Designing a nanobody against the copper-binding protein CusF

The nanobody covered a patch of β-strands and adjoining loops on CusF, a copper-binding protein from Alphaproteobacteria. This surface offered methionines, a tryptophan, small nonpolar residues and several lysines. All structures and outcomes here came from computer models, and none was checked by experiment.

Target sequence, possibly one domain of the protein: MKGMSGMAGMDKKAPAAKTGQGVGVITAIDAKANKLTIQHGPIPAVGWPAMTVAFKANPPTLLRGLRVGQRIGFDVKTQGMAAEVTAVRPQ

Starting nanobody: QVQLVESGGGSVQAGGSLRLSCAASGYTVSNGNNGWFRQAPGKEREGVAALFPGYRYTYYADSVKGRFTVSLDNAKNTVYLQMNSLKPEDTALYYCAAINPKGIVNFPEESFDYWGQGTQVTVSA

Predicted structure:
Amino acid sequence: MKGMSGMAGMDKKAPAAKTGQGVGVITAIDAKANKLTIQHGPIPAVGWPAMTVAFKANPPTLLRGLRVGQRIGFDVKTQGMAAEVTAVRPQ
Amino acid sequence: QVQLVESGGGSVQAGGSLRLSCAASGYTVSNGNNGWFRQAPGKEREGVAALFPGYRYTYYADSVKGRFTVSLDNAKNTVYLQMNSLKPEDTALYYCAAINPKGIVNFPEESFDYWGQGTQVTVSA
């Protein structure tokens, strides 16, 4: 009965969160939409091949100082069909 | 103008099978990212399966892995969801959804631009 909002309804039956680390090149930044697009290599910990993915940043302040074309290491957290970048490191 | 029309829903006993269809117009299914979502009464909508043909990548929710299969039919411009070994907990309104084909994967459901009207699946014990 609980869990009335979108993903915020994280009841005890919500999908397990998975985490991983990736490396890639930033291809787009949309600070207004809190989006970071990364062309990254495989991330086996979350079952991903090499792909170009648009992520939400959490926290959104991770986007400060990033530039298109920059090569980064990053942490990702997935839950169901949700995916967020949770840390960014220069390469 | 993009339209997505689901069909193939219905009532079935536990253990049964159904195949859902999502016929697309104004959009070529092989050039985009396609997903199936479901919403049971009193629950939040959840992603069930998604197909990302440009990366040869398919996502399945853990609750449906091994039972559900998503596929494309390019000639009919249609996405299918084959649902086998159905359980009462699979009862839900099932939606197909699509993302504008830019070669970029968008995972959250709010990133899907186009949605069908939904087709009801009811699985009785």

Residues are numbered sequentially along each chain, without an antibody scheme. Every swap was made in the nanobody, on the best design so far, and judged against that design.

1. This variant put asparagine in place of Pro108, a CDR3 residue that grazed the target's Met81. It was predicted to bind far more tightly and became the best design so far. Asn108 lay lightly against the target's Ala54, Lys56, Ala82 and Ala83. The binder's Phe107 gained packing on target Met51 and Ala82, and its Glu110 formed a salt bridge to Lys56, though its Tyr55 stopped packing on Thr52. Asparagine may have let the loop settle into a better shape.

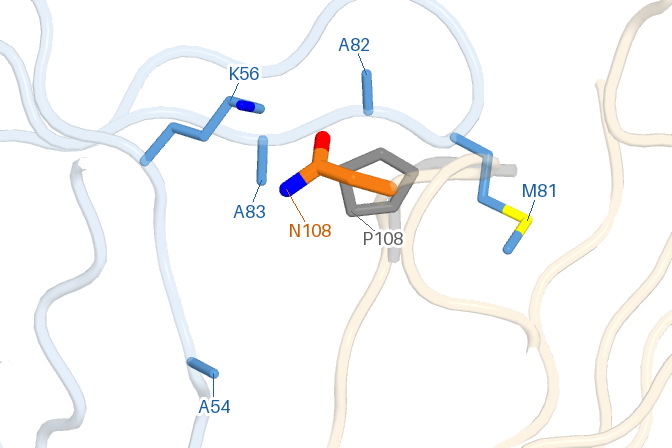
Asparagine (orange) in place of Pro108 (gray), with target residues Ala54, Lys56 and Met81 to Ala83 in blue. Here and below, any dashes link polar atoms that lie close in one sampled model; the description keeps to bonds found in a majority of the models.

2. Isoleucine went in place of Phe107, whose ring packed from CDR3 on the target's Trp48, Met51, Val53, Met81, Ala82 and Ala83. Computed binding went down. Of those partners, Ile107 kept only Met81. Although neighbouring binder residues gained contacts, the smaller, branched side chain probably could not cover this broad hydrophobic patch.

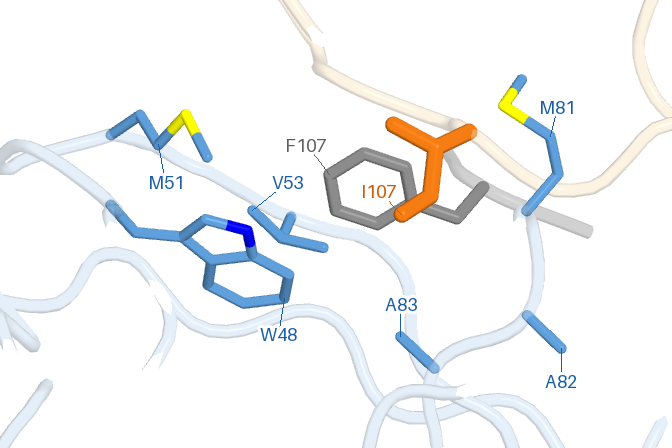
Isoleucine in place of Phe107, with target Trp48, Met51, Val53 and Met81 to Ala83.

3. Threonine was tried in place of Asn108, which lightly touched the target's Ala54, Lys56, Ala82 and Ala83. The variant scored far below the best design so far. Thr108 brushed target Lys35 and Met81 instead. Such faint contacts explained little, but threonine branches close to the backbone and may have disfavoured the loop shape that asparagine allowed.

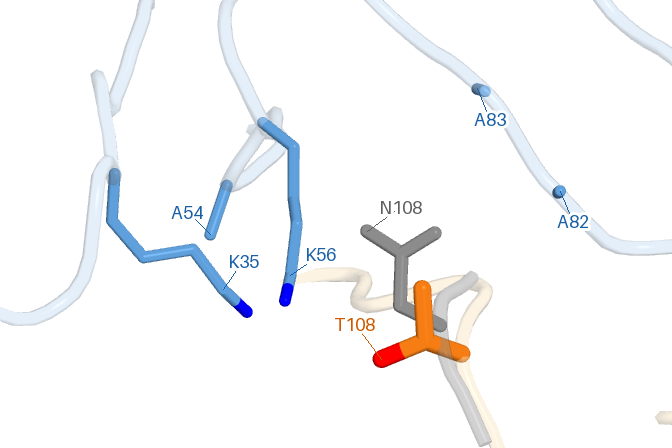
Threonine in place of Asn108, with target Lys35, Ala54, Lys56, Ala82 and Ala83.

4. In CDR2, glycine was put in place of Tyr59, which packed on the target's Gly80 and Met81 and hydrogen-bonded to the Met81 backbone. By the model, this design was much less likely to bind. Gly59 made no steady contact, the binder's Phe37 and Phe107 lost target Met81, and its Tyr57 lost Met51. The tyrosine apparently helped hold the surrounding interface together.

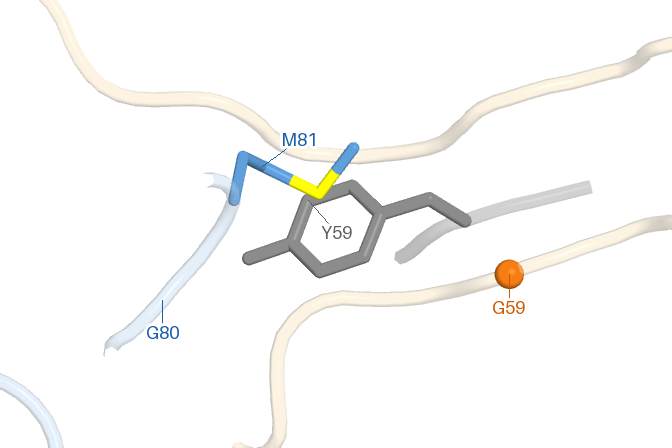
Glycine in place of Tyr59, with target Gly80 and Met81.

5. Another variant had methionine in place of Tyr59, the same partner of target Gly80 and Met81. Computed binding fell steeply. Met59 still packed on Met81, but the Gly80 contact and the hydrogen bond disappeared, as did the salt bridge from binder Asp62 to target Lys18. A flexible hydrophobic chain seemed a poor substitute for a flat ring tipped with a hydroxyl.

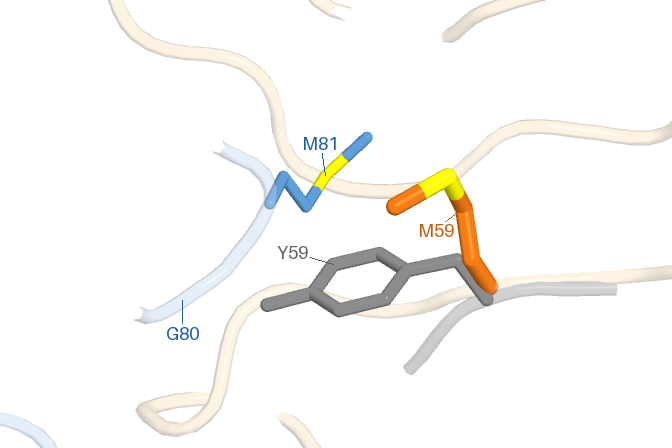
Methionine in place of Tyr59, with target Gly80 and Met81.

6. Serine was set in place of Tyr57, a CDR2 residue that packed on the target's Trp48, Pro49 and Met51 and hydrogen-bonded to Trp48. Predicted binding was far weaker. The model could not place this nanobody with confidence, so its contacts were unknown. Losing the ring's broad packing surface was a plausible cause.

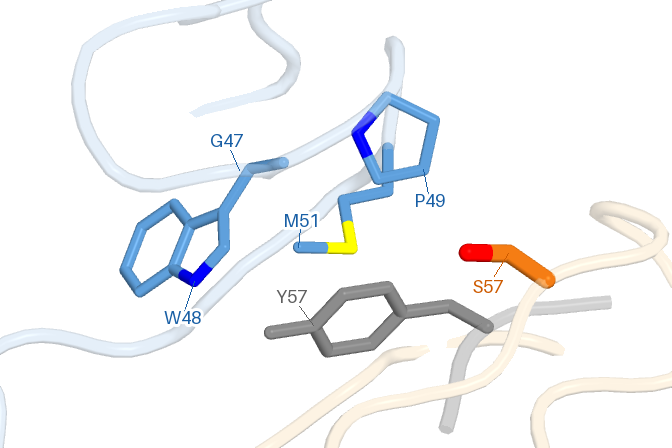
Serine in place of Tyr57, with target Gly47, Trp48, Pro49 and Met51.

7. Aspartate went in place of Ser111, a CDR3 residue with no lasting target contact. This variant scored far above the best design so far and was carried forward. Asp111 formed a salt bridge with the target's Lys35, while binder Val105 gained packing on target Met51. A longer polar side chain able to reach the lysine probably helped secure the loop.

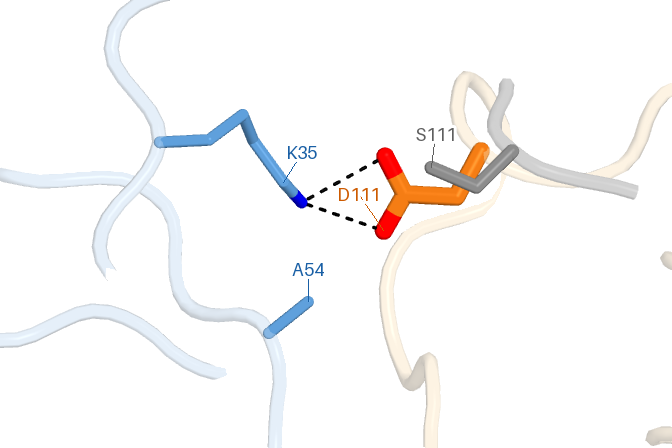
Aspartate in place of Ser111, with target Lys35 and Ala54.

8. Next came tyrosine in place of Phe112, which packed from CDR3 on the target's Met81. The design was more likely to bind, by the model, and the swap was kept. Tyr112 retained that contact, and binder Asp111 now also packed on target Lys35. The added hydroxyl had no evident target partner, so the benefit may have been indirect.

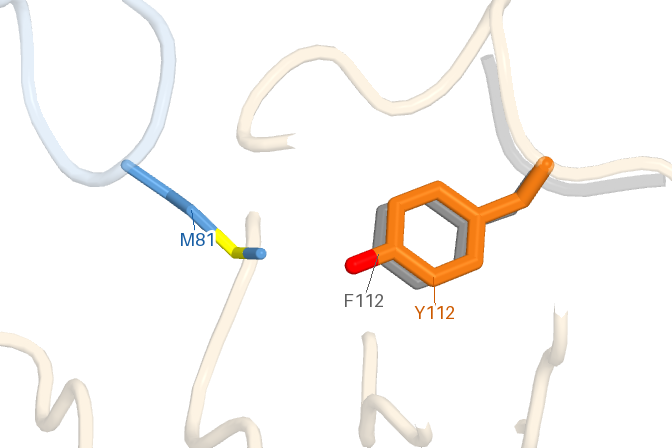
Tyrosine in place of Phe112, with target Met81.

9. Proline was tried in place of Phe52, a CDR2 residue that only skimmed the target's Met81. Computed binding dropped sharply. Pro52 had no steady contact, but so small a loss hardly explained the result. Proline restricts the backbone and lacks an amide hydrogen, so it may have disturbed the support for CDR2.

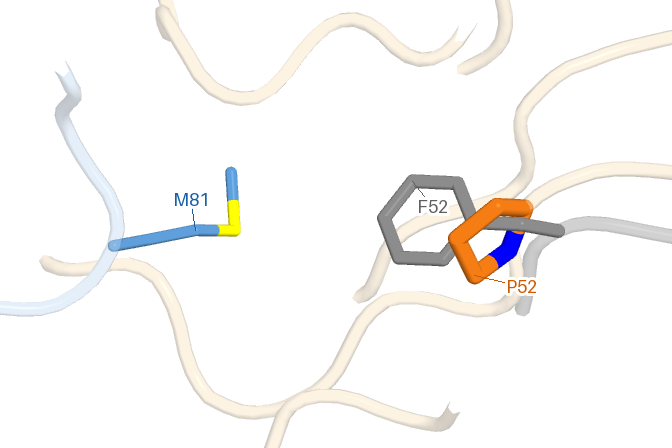
Proline in place of Phe52, with target Met81.

10. In CDR3, serine went in place of Gly103, which just reached the target's Thr52. The variant scored level with the best design so far and was set aside. Ser103 touched Thr52 just as lightly. Binder Tyr55 gained packing and a hydrogen bond there, while binder Tyr112 lost target Met81, changes that perhaps cancelled out.

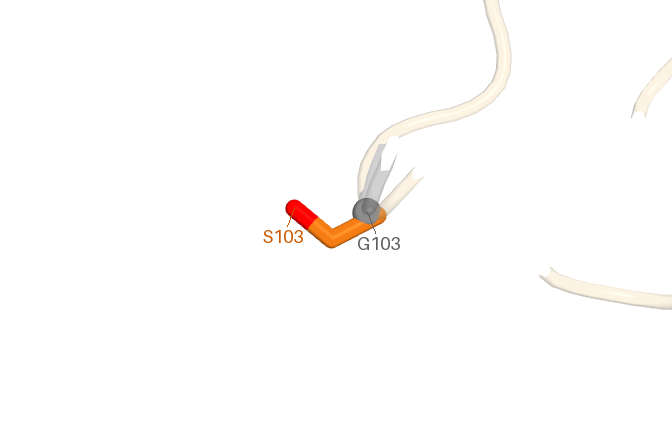
Serine in place of Gly103, with no target residue near enough to draw.

11. Valine was put in place of Ile99, a CDR3 residue without a stable target contact. Predicted binding was essentially unchanged, and isoleucine stayed. Val99 made no steady contact either, so trimming a carbon here probably mattered little to the interface.

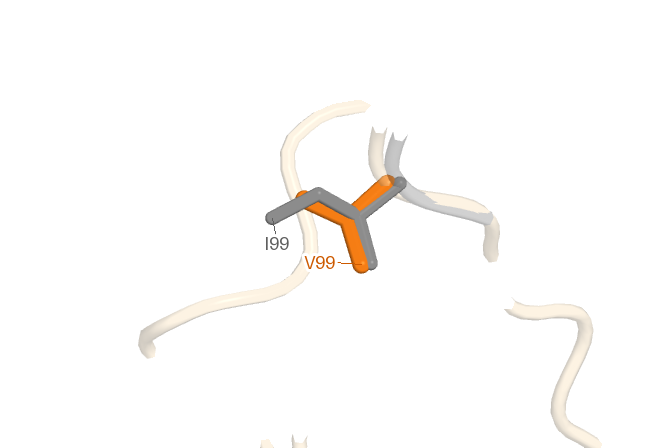
Valine in place of Ile99, with no target residue close enough to show.

12. A CDR1 variant carried glutamine in place of Asn33, which had no persistent contact with CusF. It was predicted to bind more weakly. Gln33 also stayed off the target. Elsewhere, hydrogen bonds to the target's Trp48 and Lys35 appeared, but binder Val105 and Asp111 lost their packing on Met51 and Lys35, respectively. The longer side chain may have nudged the neighbouring loops.

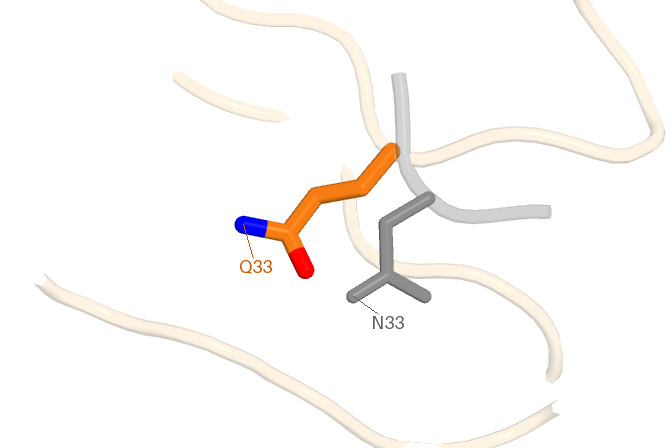
Glutamine in place of Asn33, with no target residue within drawing range.

13. Threonine went in place of Ile104, which packed from CDR3 on the target's Ala54. Computed binding held about steady, and the swap was not adopted. Thr104 also packed on Ala54, suggesting that a smaller, more polar branched residue could do the same job.

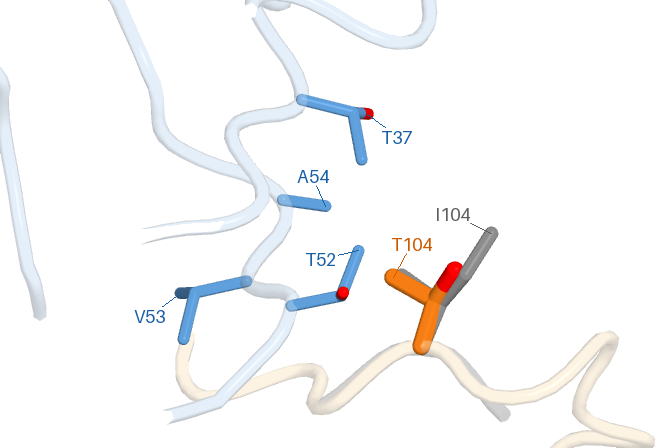
Threonine in place of Ile104, with target Thr37, Thr52, Val53 and Ala54.

14. Asparagine was tried in place of Asp111, which packed on the target's Lys35 and formed a salt bridge with it. By the model, the variant was about as likely to bind, and aspartate remained. Asn111 kept the packing without the salt bridge, while binder Tyr112 lost target Met81. Size and reach thus seemed more important here than negative charge.

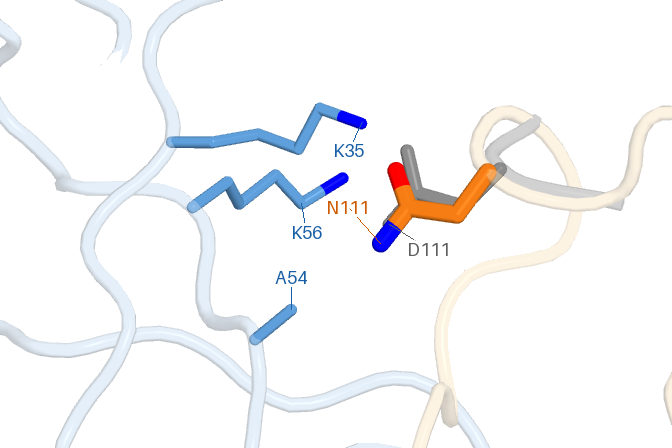
Asparagine in place of Asp111, with target Lys35, Ala54 and Lys56.

15. Glycine was set in place of Tyr57, then packed on the target's Trp48, Pro49 and Met51. This design scored below the best design so far. Gly57 made no steady contact, binder Asp62 lost its salt bridge to target Lys18, and binder Val105 lost Val53. As with serine, the missing ring was the likely cause.

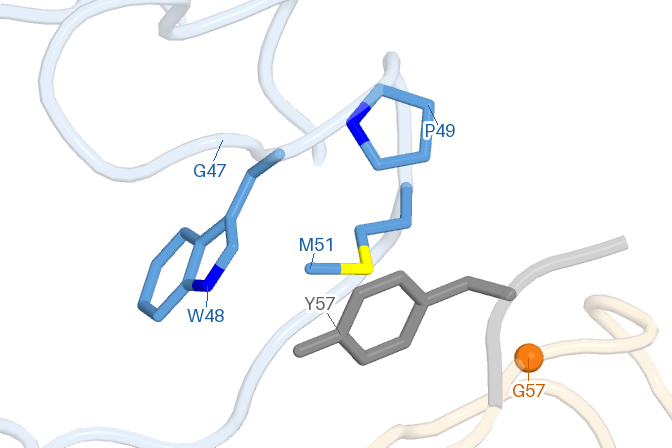
Glycine in place of Tyr57, with target Gly47, Trp48, Pro49 and Met51.

16. Tyrosine went in place of Asn106, a CDR3 residue that brushed the target's Lys35, Ala54 and Met81. Computed binding hardly moved, so asparagine was retained. Tyr106 packed on Ala54 and binder Asn108 on target Ala82, but binder Asp111 stopped packing on Lys35. The extra bulk apparently traded contacts without a net gain.

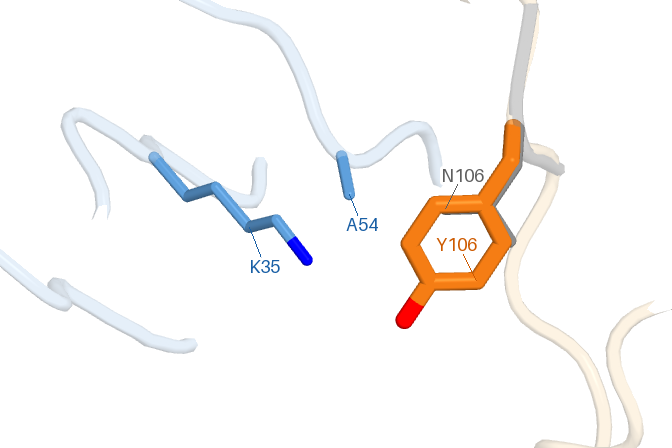
Tyrosine in place of Asn106, with target Lys35 and Ala54.

17. Valine was put in place of Ile104, the CDR3 residue resting on the target's Ala54. It was predicted to bind about as tightly and was not taken forward. Val104 packed on target Thr37 and Ala54, while binder Val105 lost Met51. Together with the threonine variant, this suggested a tolerant position.

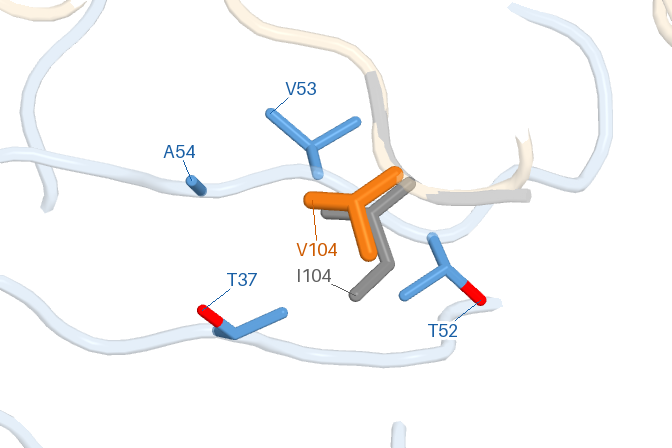
Valine in place of Ile104, with target Thr37, Thr52, Val53 and Ala54.

The best design overall combined asparagine in place of Pro108, aspartate in place of Ser111 and tyrosine in place of Phe112. It scored far above the starting nanobody, and its interface was modelled with confidence.

Final nanobody: QVQLVESGGGSVQAGGSLRLSCAASGYTVSNGNNGWFRQAPGKEREGVAALFPGYRYTYYADSVKGRFTVSLDNAKNTVYLQMNSLKPEDTALYYCAAINPKGIVNFNEEDYDYWGQGTQVTVSA

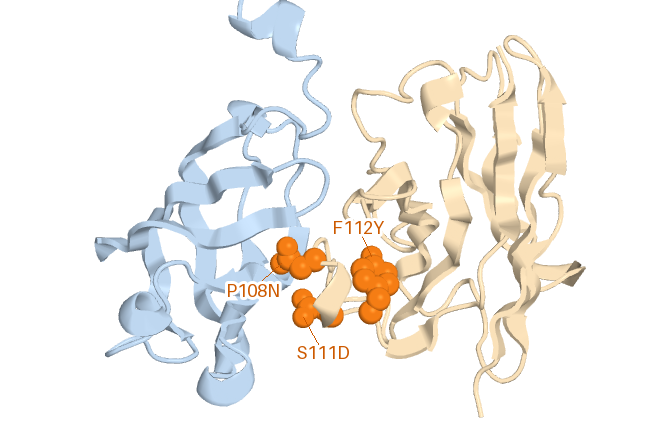
The whole final complex, with CusF pale blue, the nanobody pale orange and side chains that differ from the start as orange spheres.

For this target, the predictions favoured aromatic rings over the hydrophobic surface: binder Phe107 across target Trp48, Met51, Val53 and Met81, Tyr57 against Trp48, Pro49 and Met51, and Tyr59 on Gly80 and Met81. Tyrosine was also preferred to phenylalanine at binder position 112, beside target Met81. Backbone hydrogen bonds from binder Val105 to target Thr52 and Ala54 completed the core, though that valine was never varied.

Around this core, the model preferred asparagine at binder position 108, which in the final complex hydrogen-bonded to the backbone of target Ala83, and aspartate or asparagine at 111 to reach target Lys35. Binder positions 99, 103, 104 and 106 tolerated the swaps tried. The predictions argued against replacing the rings at 57, 59 or 107 with nonaromatic residues, and against proline or threonine at 108, proline at 52 and glutamine at 33.